The antibody Fv considered here covers a patch of helix and loop on a YdcF family protein from Opitutaceae, where exposed prolines and leucines lie among histidines and charged side chains. All structures and binding outcomes described below come from computation, and none has been measured.

The target sequence is: MSLPAAEIVYRYLAPRSPLPGEPCDAIIGFGHFDLRIARHCGHLWQAGAAPRLIFTGGVGAGSADLGQPEATAFAATLRAEFPLIPTEALLIEPDSTNTGENVRFTLERARAAGWALDRVVLVATPFRQRRVMRTWQAQGPVGSIALASPPPSDFDQDIARFAEKQENLVAQLPGEIDRLISYANHGWITSETVPAEVLTAAHELRR

The starting design is: VH: DVQLKQSGPGLVQPSQSLSITCTVSGFSLTKFSMHWVRQSPGKGLEWLGVILVNGKPYYNAAFISRLTISKDNSKSQVFFKMNSLQANDTGIYYCGRGMARWMLTYWGQGTSVTVSS VL: DIQMTQTTSSLSASLGDRVTISCRASQDIRHYANWYQQKPDGTVKLLIYYAKSLQSGVPSRFSGSGSGTDYSLTISNLEQEDIATYFCQQSSSSSATFGGGTKLEIK

Numbering runs sequentially along each chain. Binder residues are marked VH or VL, and unmarked residues belong to the target. Each step modifies the best design so far and is compared with it.

The first step combines VH Y58K in CDR-H2 with VH M103R in CDR-H3, and for this pair predicted binding is lower. VH Tyr58 originally rests against Leu84, and VH Met103 against Leu19. The variant cannot be placed reliably on the target, so its contacts are unknown, but charged side chains are plausibly poor partners for these leucines. The starting design stays.

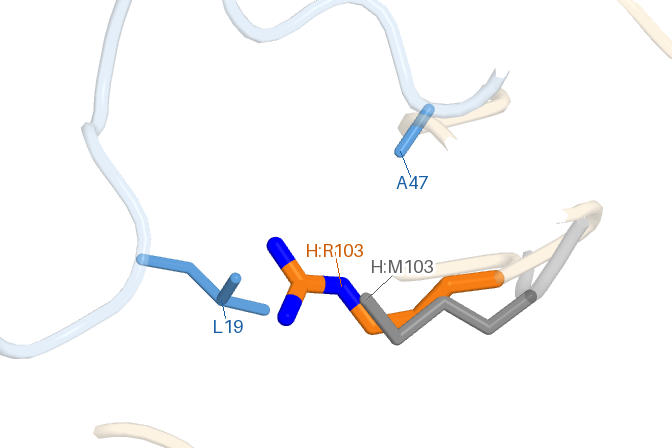
VH M103R is overlaid on the earlier pose near Leu19 and Ala47, with the old side chain gray, the new one orange and target residues blue. The close-ups each come from a single predicted structure, whose polar contacts are dashed; the description keeps to bonds found in a majority of the models.

In silico, VH R101E in CDR-H3 together with VL H31F in CDR-L1 should raise affinity. VH Glu101 gives up the arginine's hydrogen bond to Gln46 and only grazes Leu44 and Ala47. VL Phe31 loses a hydrogen bond to the Asp154 backbone, but keeps the packing on Pro152, Ser153 and Asp154 and extends it to Gln157. The salt bridge from VL Lys52 to Asp154 also lapses. Broader aromatic packing or reduced positive charge may outweigh these losses, and both substitutions are carried forward.

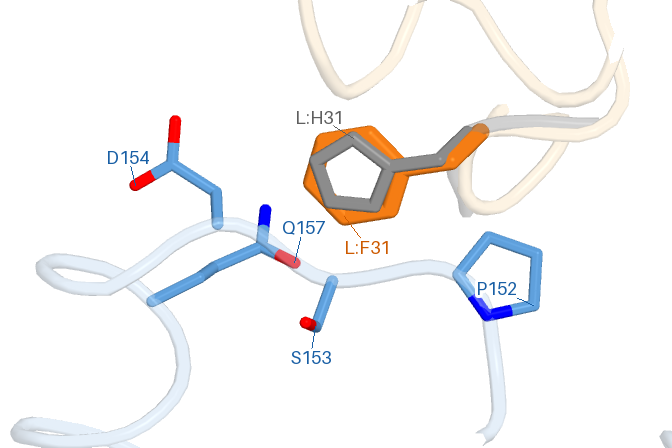
VL H31F is shown beside Pro152, Ser153, Asp154 and Gln157.

Should VH G98Y in CDR-H3 and VL R30D in CDR-L1 be adopted, the target is expected to be held more tightly. VL Arg30 sits close to the like-charged Arg39, whereas VL Asp30 forms a salt bridge with Arg161. VH Tyr98, like the glycine, only brushes Ala47, although neighbouring VH Met99 now meets Glu22. Exchanging repulsion for attraction seems a likely contribution, though it is not tested alone. Both substitutions are kept.

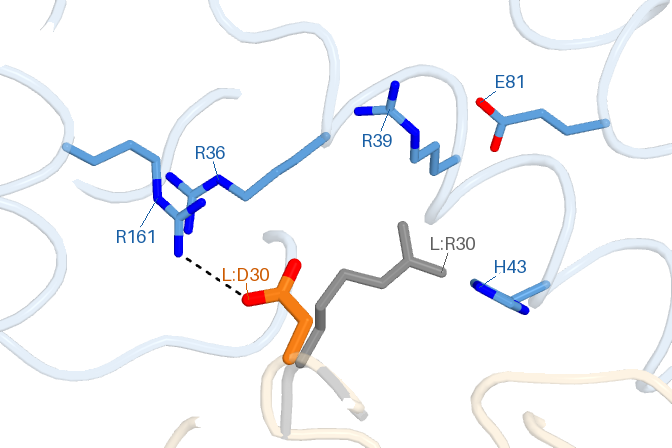
VL R30D is shown with Arg36, Arg39, His43, Glu81 and Arg161.

The combination of VH S33N in CDR-H1, VH L52F in CDR-H2 and VL S92D in CDR-L3 appears beneficial to modelled binding. VH Asn33 hydrogen-bonds to the Gln46 backbone, where serine has no lasting contact. VH Phe52 retains the leucine's contact with Leu84 and adds Trp45 and Gln46, while VL Asp92 turns a glancing approach to His43 into a hydrogen bond. Each larger side chain seems to close a gap to the same helix, and all three are retained.

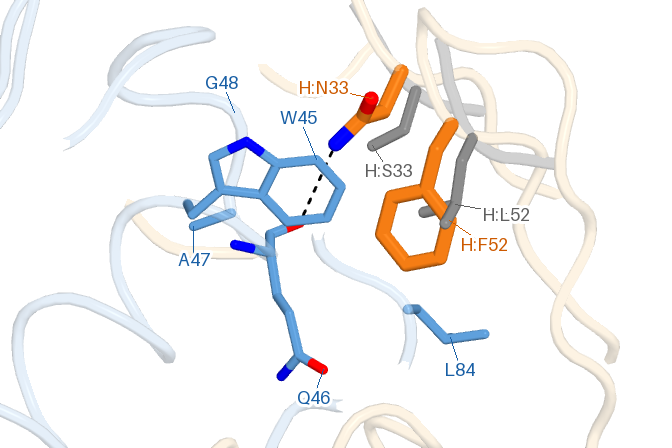
VH L52F and VH S33N are shown near Trp45, Gln46, Ala47 and Leu84.

For VL Y32V in CDR-L1 with VL K52R in CDR-L2, predicted binding is much lower. In the best design so far, VL Tyr32 hydrogen-bonds to His40 and lies against His40, His43 and Pro152, and VL Lys52 has regained its salt bridge to Asp154. No dependable structure emerges for the altered complex. Arginine preserves the charge, but valine has neither ring nor hydroxyl, which suggests that it is the more disruptive change. Neither is kept.

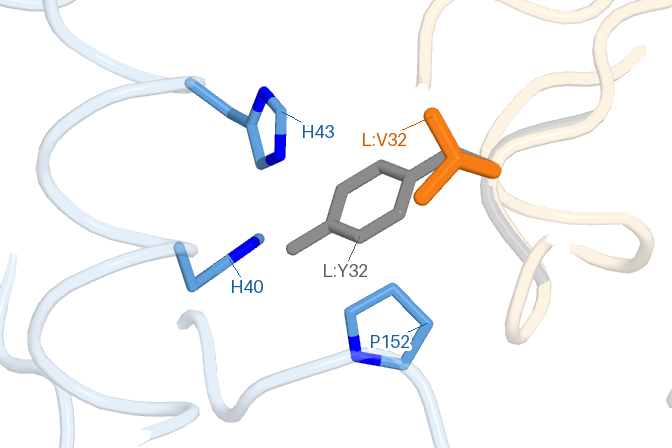
VL Y32V is overlaid on the earlier pose beside His40, His43 and Pro152.

In silico, VH N54P in CDR-H2, VH E101M and VL Y32W should together lower affinity sharply. Beforehand, VH Asn54 skims Trp45, Leu84 and Pro86, and VH Glu101 has settled against Leu19. The variant's placement is uncertain. Tryptophan may fit poorly where VL Tyr32 bonds to His40, proline may distort its loop, and methionine removes a charge, but these effects cannot be separated. The set is discarded.

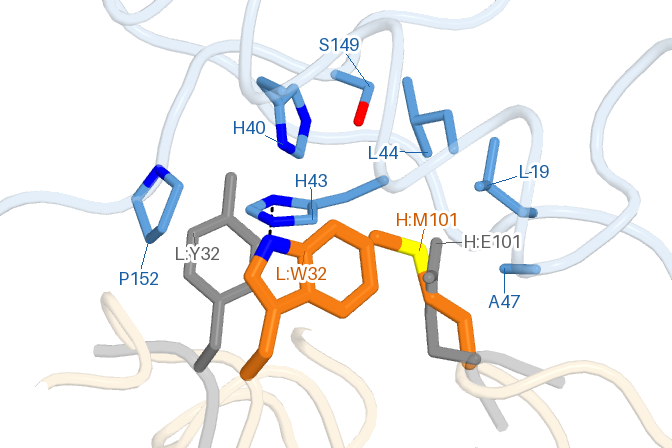
VL Y32W and VH E101M are shown with Leu19, His40, His43, Leu44 and Pro152.

Should VH N33T, VH M99S and VL D30E be adopted, the target is predicted to be held more weakly. VH Thr33 loses the bond to the Gln46 backbone, and VH Ser99 loses the methionine's packing, by now on Gly21. VL Glu30 keeps its charge but not the Arg161 salt bridge, which suggests that side-chain length matters here too. New contacts from VH Ala100 to Ala49 and from the VL Asp92 backbone to His43 evidently do not compensate, and the substitutions are dropped.

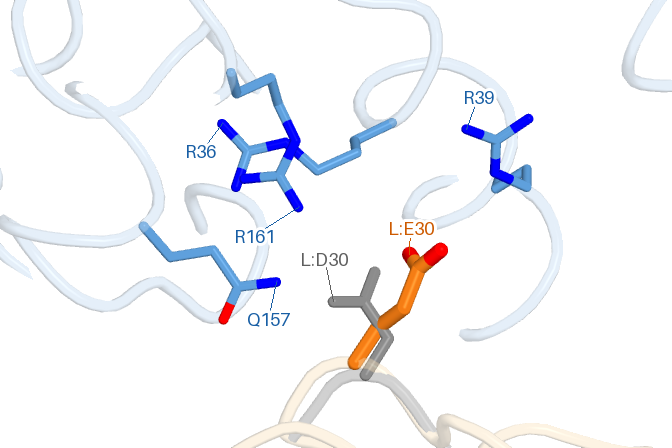
VL D30E is shown among Arg36, Arg39, Gln157 and Arg161.

Pairing VL Y49S in the framework with VL Y50D in CDR-L2 appears detrimental to computed binding. VL Ser49 no longer reaches Leu19. VL Tyr50 spans Arg16, His40 and Pro152, of which aspartate retains only Pro152, and VH Met99 also leaves Gly21. Small polar side chains probably expose surface that the rings cover, and both tyrosines stay.

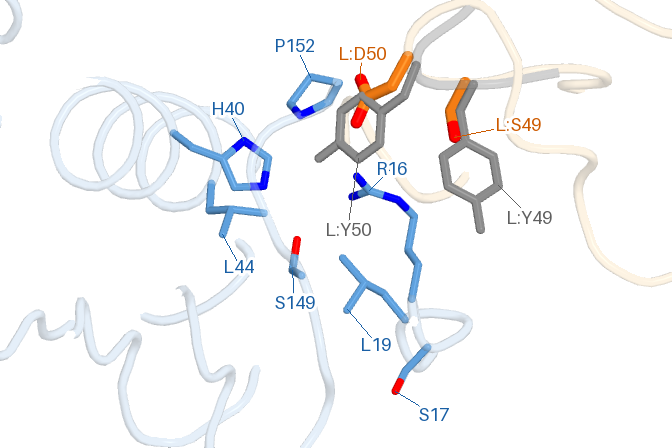
VL Y50D and VL Y49S are shown near Arg16, Leu19, His40 and Pro152.

For VH N33A, VL Y32R and VL Y50F together, predicted binding is far lower. The new contacts are unknown because the complex cannot be modelled with confidence. Alanine lacks the amide that bonds to Gln46, arginine replaces the ring lying on His40 and His43 with a flexible cation, and phenylalanine lacks the hydroxyl of the tyrosine beside Arg16. Any of these could contribute, and none is carried forward.

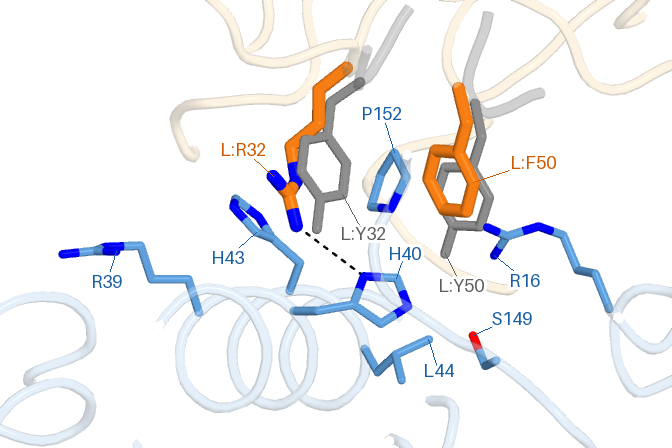
VL Y32R and VL Y50F are shown with Arg16, Arg39, His40, His43 and Pro152.

In silico, VH Y98G and VH W102V, both in CDR-H3, should raise affinity. Restoring glycine removes the packing that VH Tyr98 has by now made on Ala47, while VH Val102 meets Leu19, where tryptophan has no stable contact. VH Ala100 gains packing on Pro20 and a main-chain hydrogen bond with the Ala49 backbone, and VH Glu101 reaches Leu44. Shedding bulk seems to let the loop seat more closely. This becomes the best design so far.

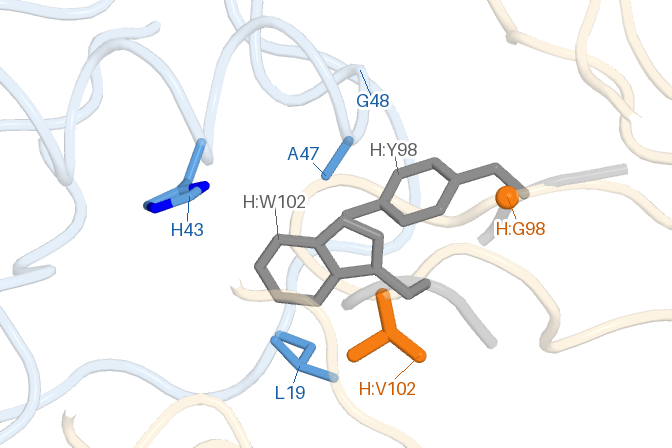
VH W102V and VH Y98G are shown near Leu19, His43, Ala47 and Gly48.

Should VH M103P and VL K52S be adopted, the target is expected to be held about equally tightly. At this stage neither methionine nor proline at VH position 103 engages the target. VL Ser52 forfeits the salt bridge to Asp154, so that bridge may contribute little, as is common for ion pairs exposed to water. With no clear gain, the pair is not taken up.

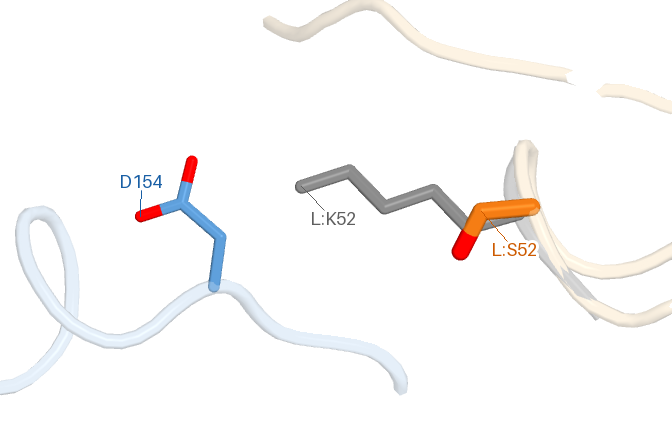
VL K52S is shown beside Asp154.

VH F32I in CDR-H1, combined with VL Y49K, appears detrimental to predicted binding. VH Ile32 keeps the phenylalanine's contact with Pro23 but not Glu22, and VL Lys49 loses Leu19. VH Ala100 shifts from Pro20 and Ala49 to Leu19, and VH Asn33 releases Gln46. New hydrogen bonds, from VH Arg97 to the Gly21 backbone and from the VL Ser91 backbone to His43, seem insufficient to offset the disturbance. Both aromatic residues remain.

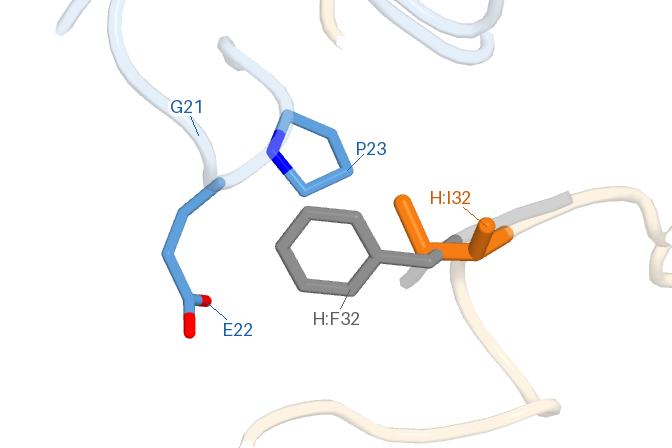
VH F32I is shown against Gly21, Glu22 and Pro23.

For VH E101G, VH V102L and VL F31G, modelled binding is lower. VH Glu101 lies against Leu19 and Leu44 and hydrogen-bonds to Ser149, none of which glycine preserves. VH Leu102 loses Leu19 despite its greater size, and VL Gly31 keeps only a faint contact with Pro152. VL Ser67 now meets Asp154 and Gln157, but VH Ala100 leaves Pro20 and Ala49. Lost packing on both chains probably accounts for the result, and the variant is set aside.

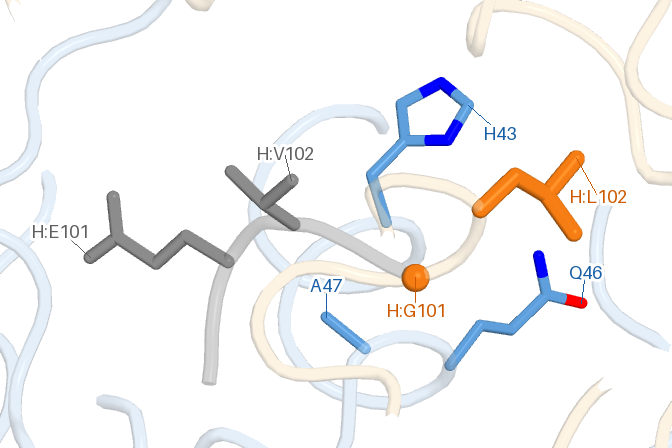
VH E101G and VH V102L are shown near His43, Gln46 and Ala47, with the earlier binder overlaid on the new pose.

In silico, VH E101L with VL Y49K should lower affinity greatly. Both original residues contact Leu19, and the variant has no trustworthy binding geometry. Leucine cannot reproduce the glutamate's hydrogen bond to Ser149, and lysine lacks the tyrosine's flat face. Since VL Y49K has only been tried alongside other changes, its own share is unclear. Neither substitution is kept.

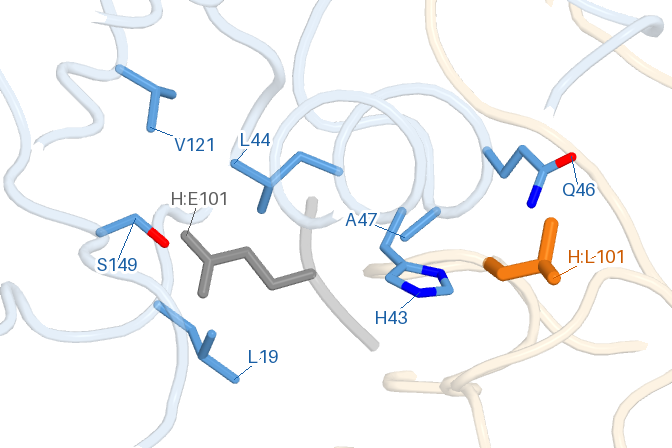
VH E101L is overlaid on the earlier pose among Leu19, His43, Leu44 and Ser149.

Should VH F52W and, in CDR-L3, VL S93N be adopted, the target is predicted to be held far more weakly. VH Trp52 still meets Trp45 and Gln46 but loses Leu84, and VL Asn93 loses the serine's slight contact with His43. VH Glu101 gains a hydrogen bond to His43 while leaving Leu19, and VH Ala100 detaches from Pro20 and Ala49. The larger side chains may shift the binder enough to unseat CDR-H3. The pair is rejected.

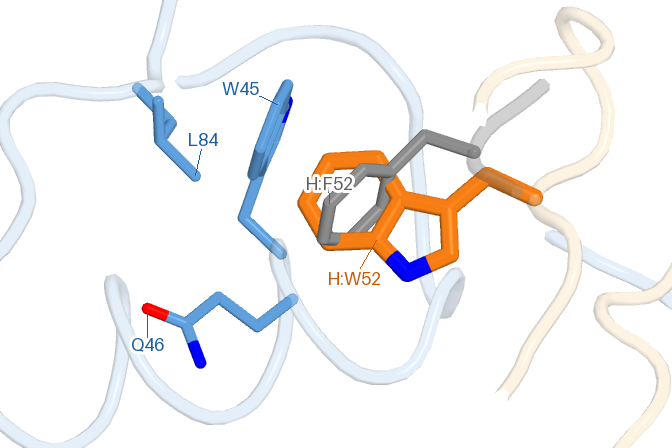
VH F52W is shown beside Trp45, Gln46 and Leu84.

VH E101S with VL Y50R appears strongly detrimental to computed binding. VH Ser101 gives up Leu19, Leu44 and Ser149 and merely skirts the helix. VL Arg50 retains His40 and Pro152 but loses Arg16, perhaps through charge repulsion. VH Phe32 parts from Glu22, and VH Ala100 again loses Pro20 and Ala49. The best design so far is unchanged.

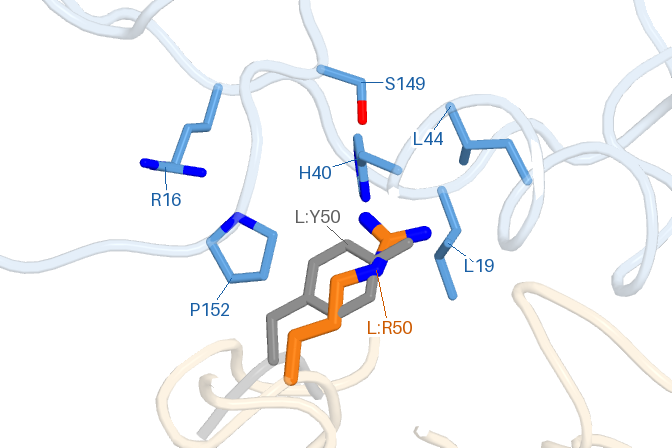
VL Y50R is shown with Arg16, His40, Ser149 and Pro152.

For VL Y50F with VL S93Q, predicted binding is much lower. VL Phe50 keeps His40 and Pro152 but not Arg16, and VL Gln93 loses the light touch on His43. VL Lys52 gains a hydrogen bond to the Ser153 backbone, while VH Ala100 loses Pro20 and Ala49 and VH Glu101 loses Leu19. The tyrosine hydroxyl may matter, although the local changes hardly explain so large a fall. These substitutions are also dropped.

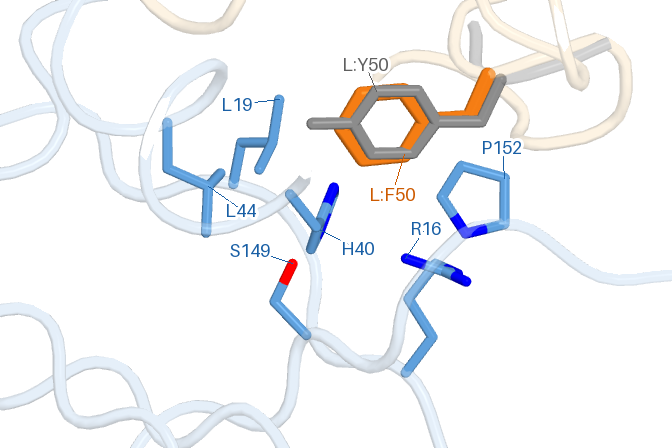
VL Y50F is shown with Arg16, Leu19, His40 and Pro152.

The best design overall is the one from the tenth step, which has a confidently modelled interface and is predicted to bind far better than the start. It carries VH S33N, L52F, R101E and W102V, together with VL R30D, H31F and S92D.

Its sequence is: VH: DVQLKQSGPGLVQPSQSLSITCTVSGFSLTKFNMHWVRQSPGKGLEWLGVIFVNGKPYYNAAFISRLTISKDNSKSQVFFKMNSLQANDTGIYYCGRGMAEVMLTYWGQGTSVTVSS VL: DIQMTQTTSSLSASLGDRVTISCRASQDIDFYANWYQQKPDGTVKLLIYYAKSLQSGVPSRFSGSGSGTDYSLTISNLEQEDIATYFCQQSDSSSATFGGGTKLEIK

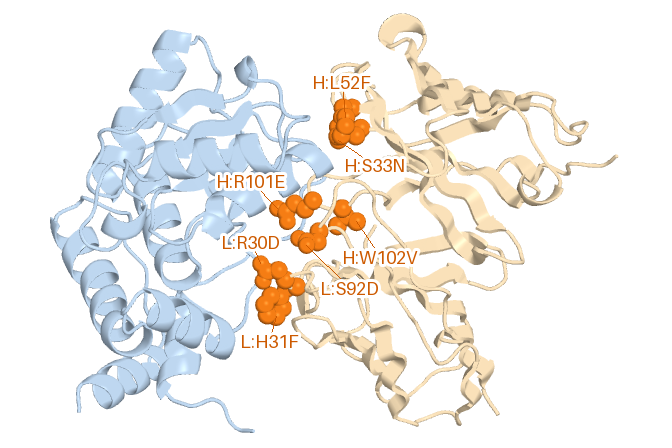
The final complex is shown with the target pale blue, the binder pale orange and the side chains that differ from the start as orange spheres.

Against this target, the predictions favor a broad aromatic surface. VL Phe31, Tyr32 and Tyr50 surround Pro152, with the tyrosines also covering His40, while VH Phe52 spans Trp45, Gln46 and Leu84. VH Phe32 on Pro23, VH Tyr58 on Leu84 and VL Tyr49 on Leu19 extend this packing. The favored polar residues are acidic or neutral, with a suitable reach: VL Asp30 for Arg161, VL Asp92 for His43, VH Glu101 for Ser149 and VH Asn33 for the Gln46 backbone. In CDR-H3, compact residues such as VH Gly98 and Val102 accompany a close fit against Leu19 and Pro20 and the backbone bond from VH Ala100 to Ala49.

The predictions disfavor variants that put positive charge beside the target's arginines or exposed leucines, shrink the contacting rings, or enlarge VH Phe52 or VL Tyr32 to tryptophan. They also disfavor changes that pull CDR-H3 away, even when new hydrogen bonds form elsewhere, whereas VH position 103 and VL position 52 seem more tolerant in the final design. Because every step changes several residues, these preferences are inferred from combinations and remain less certain for any single position.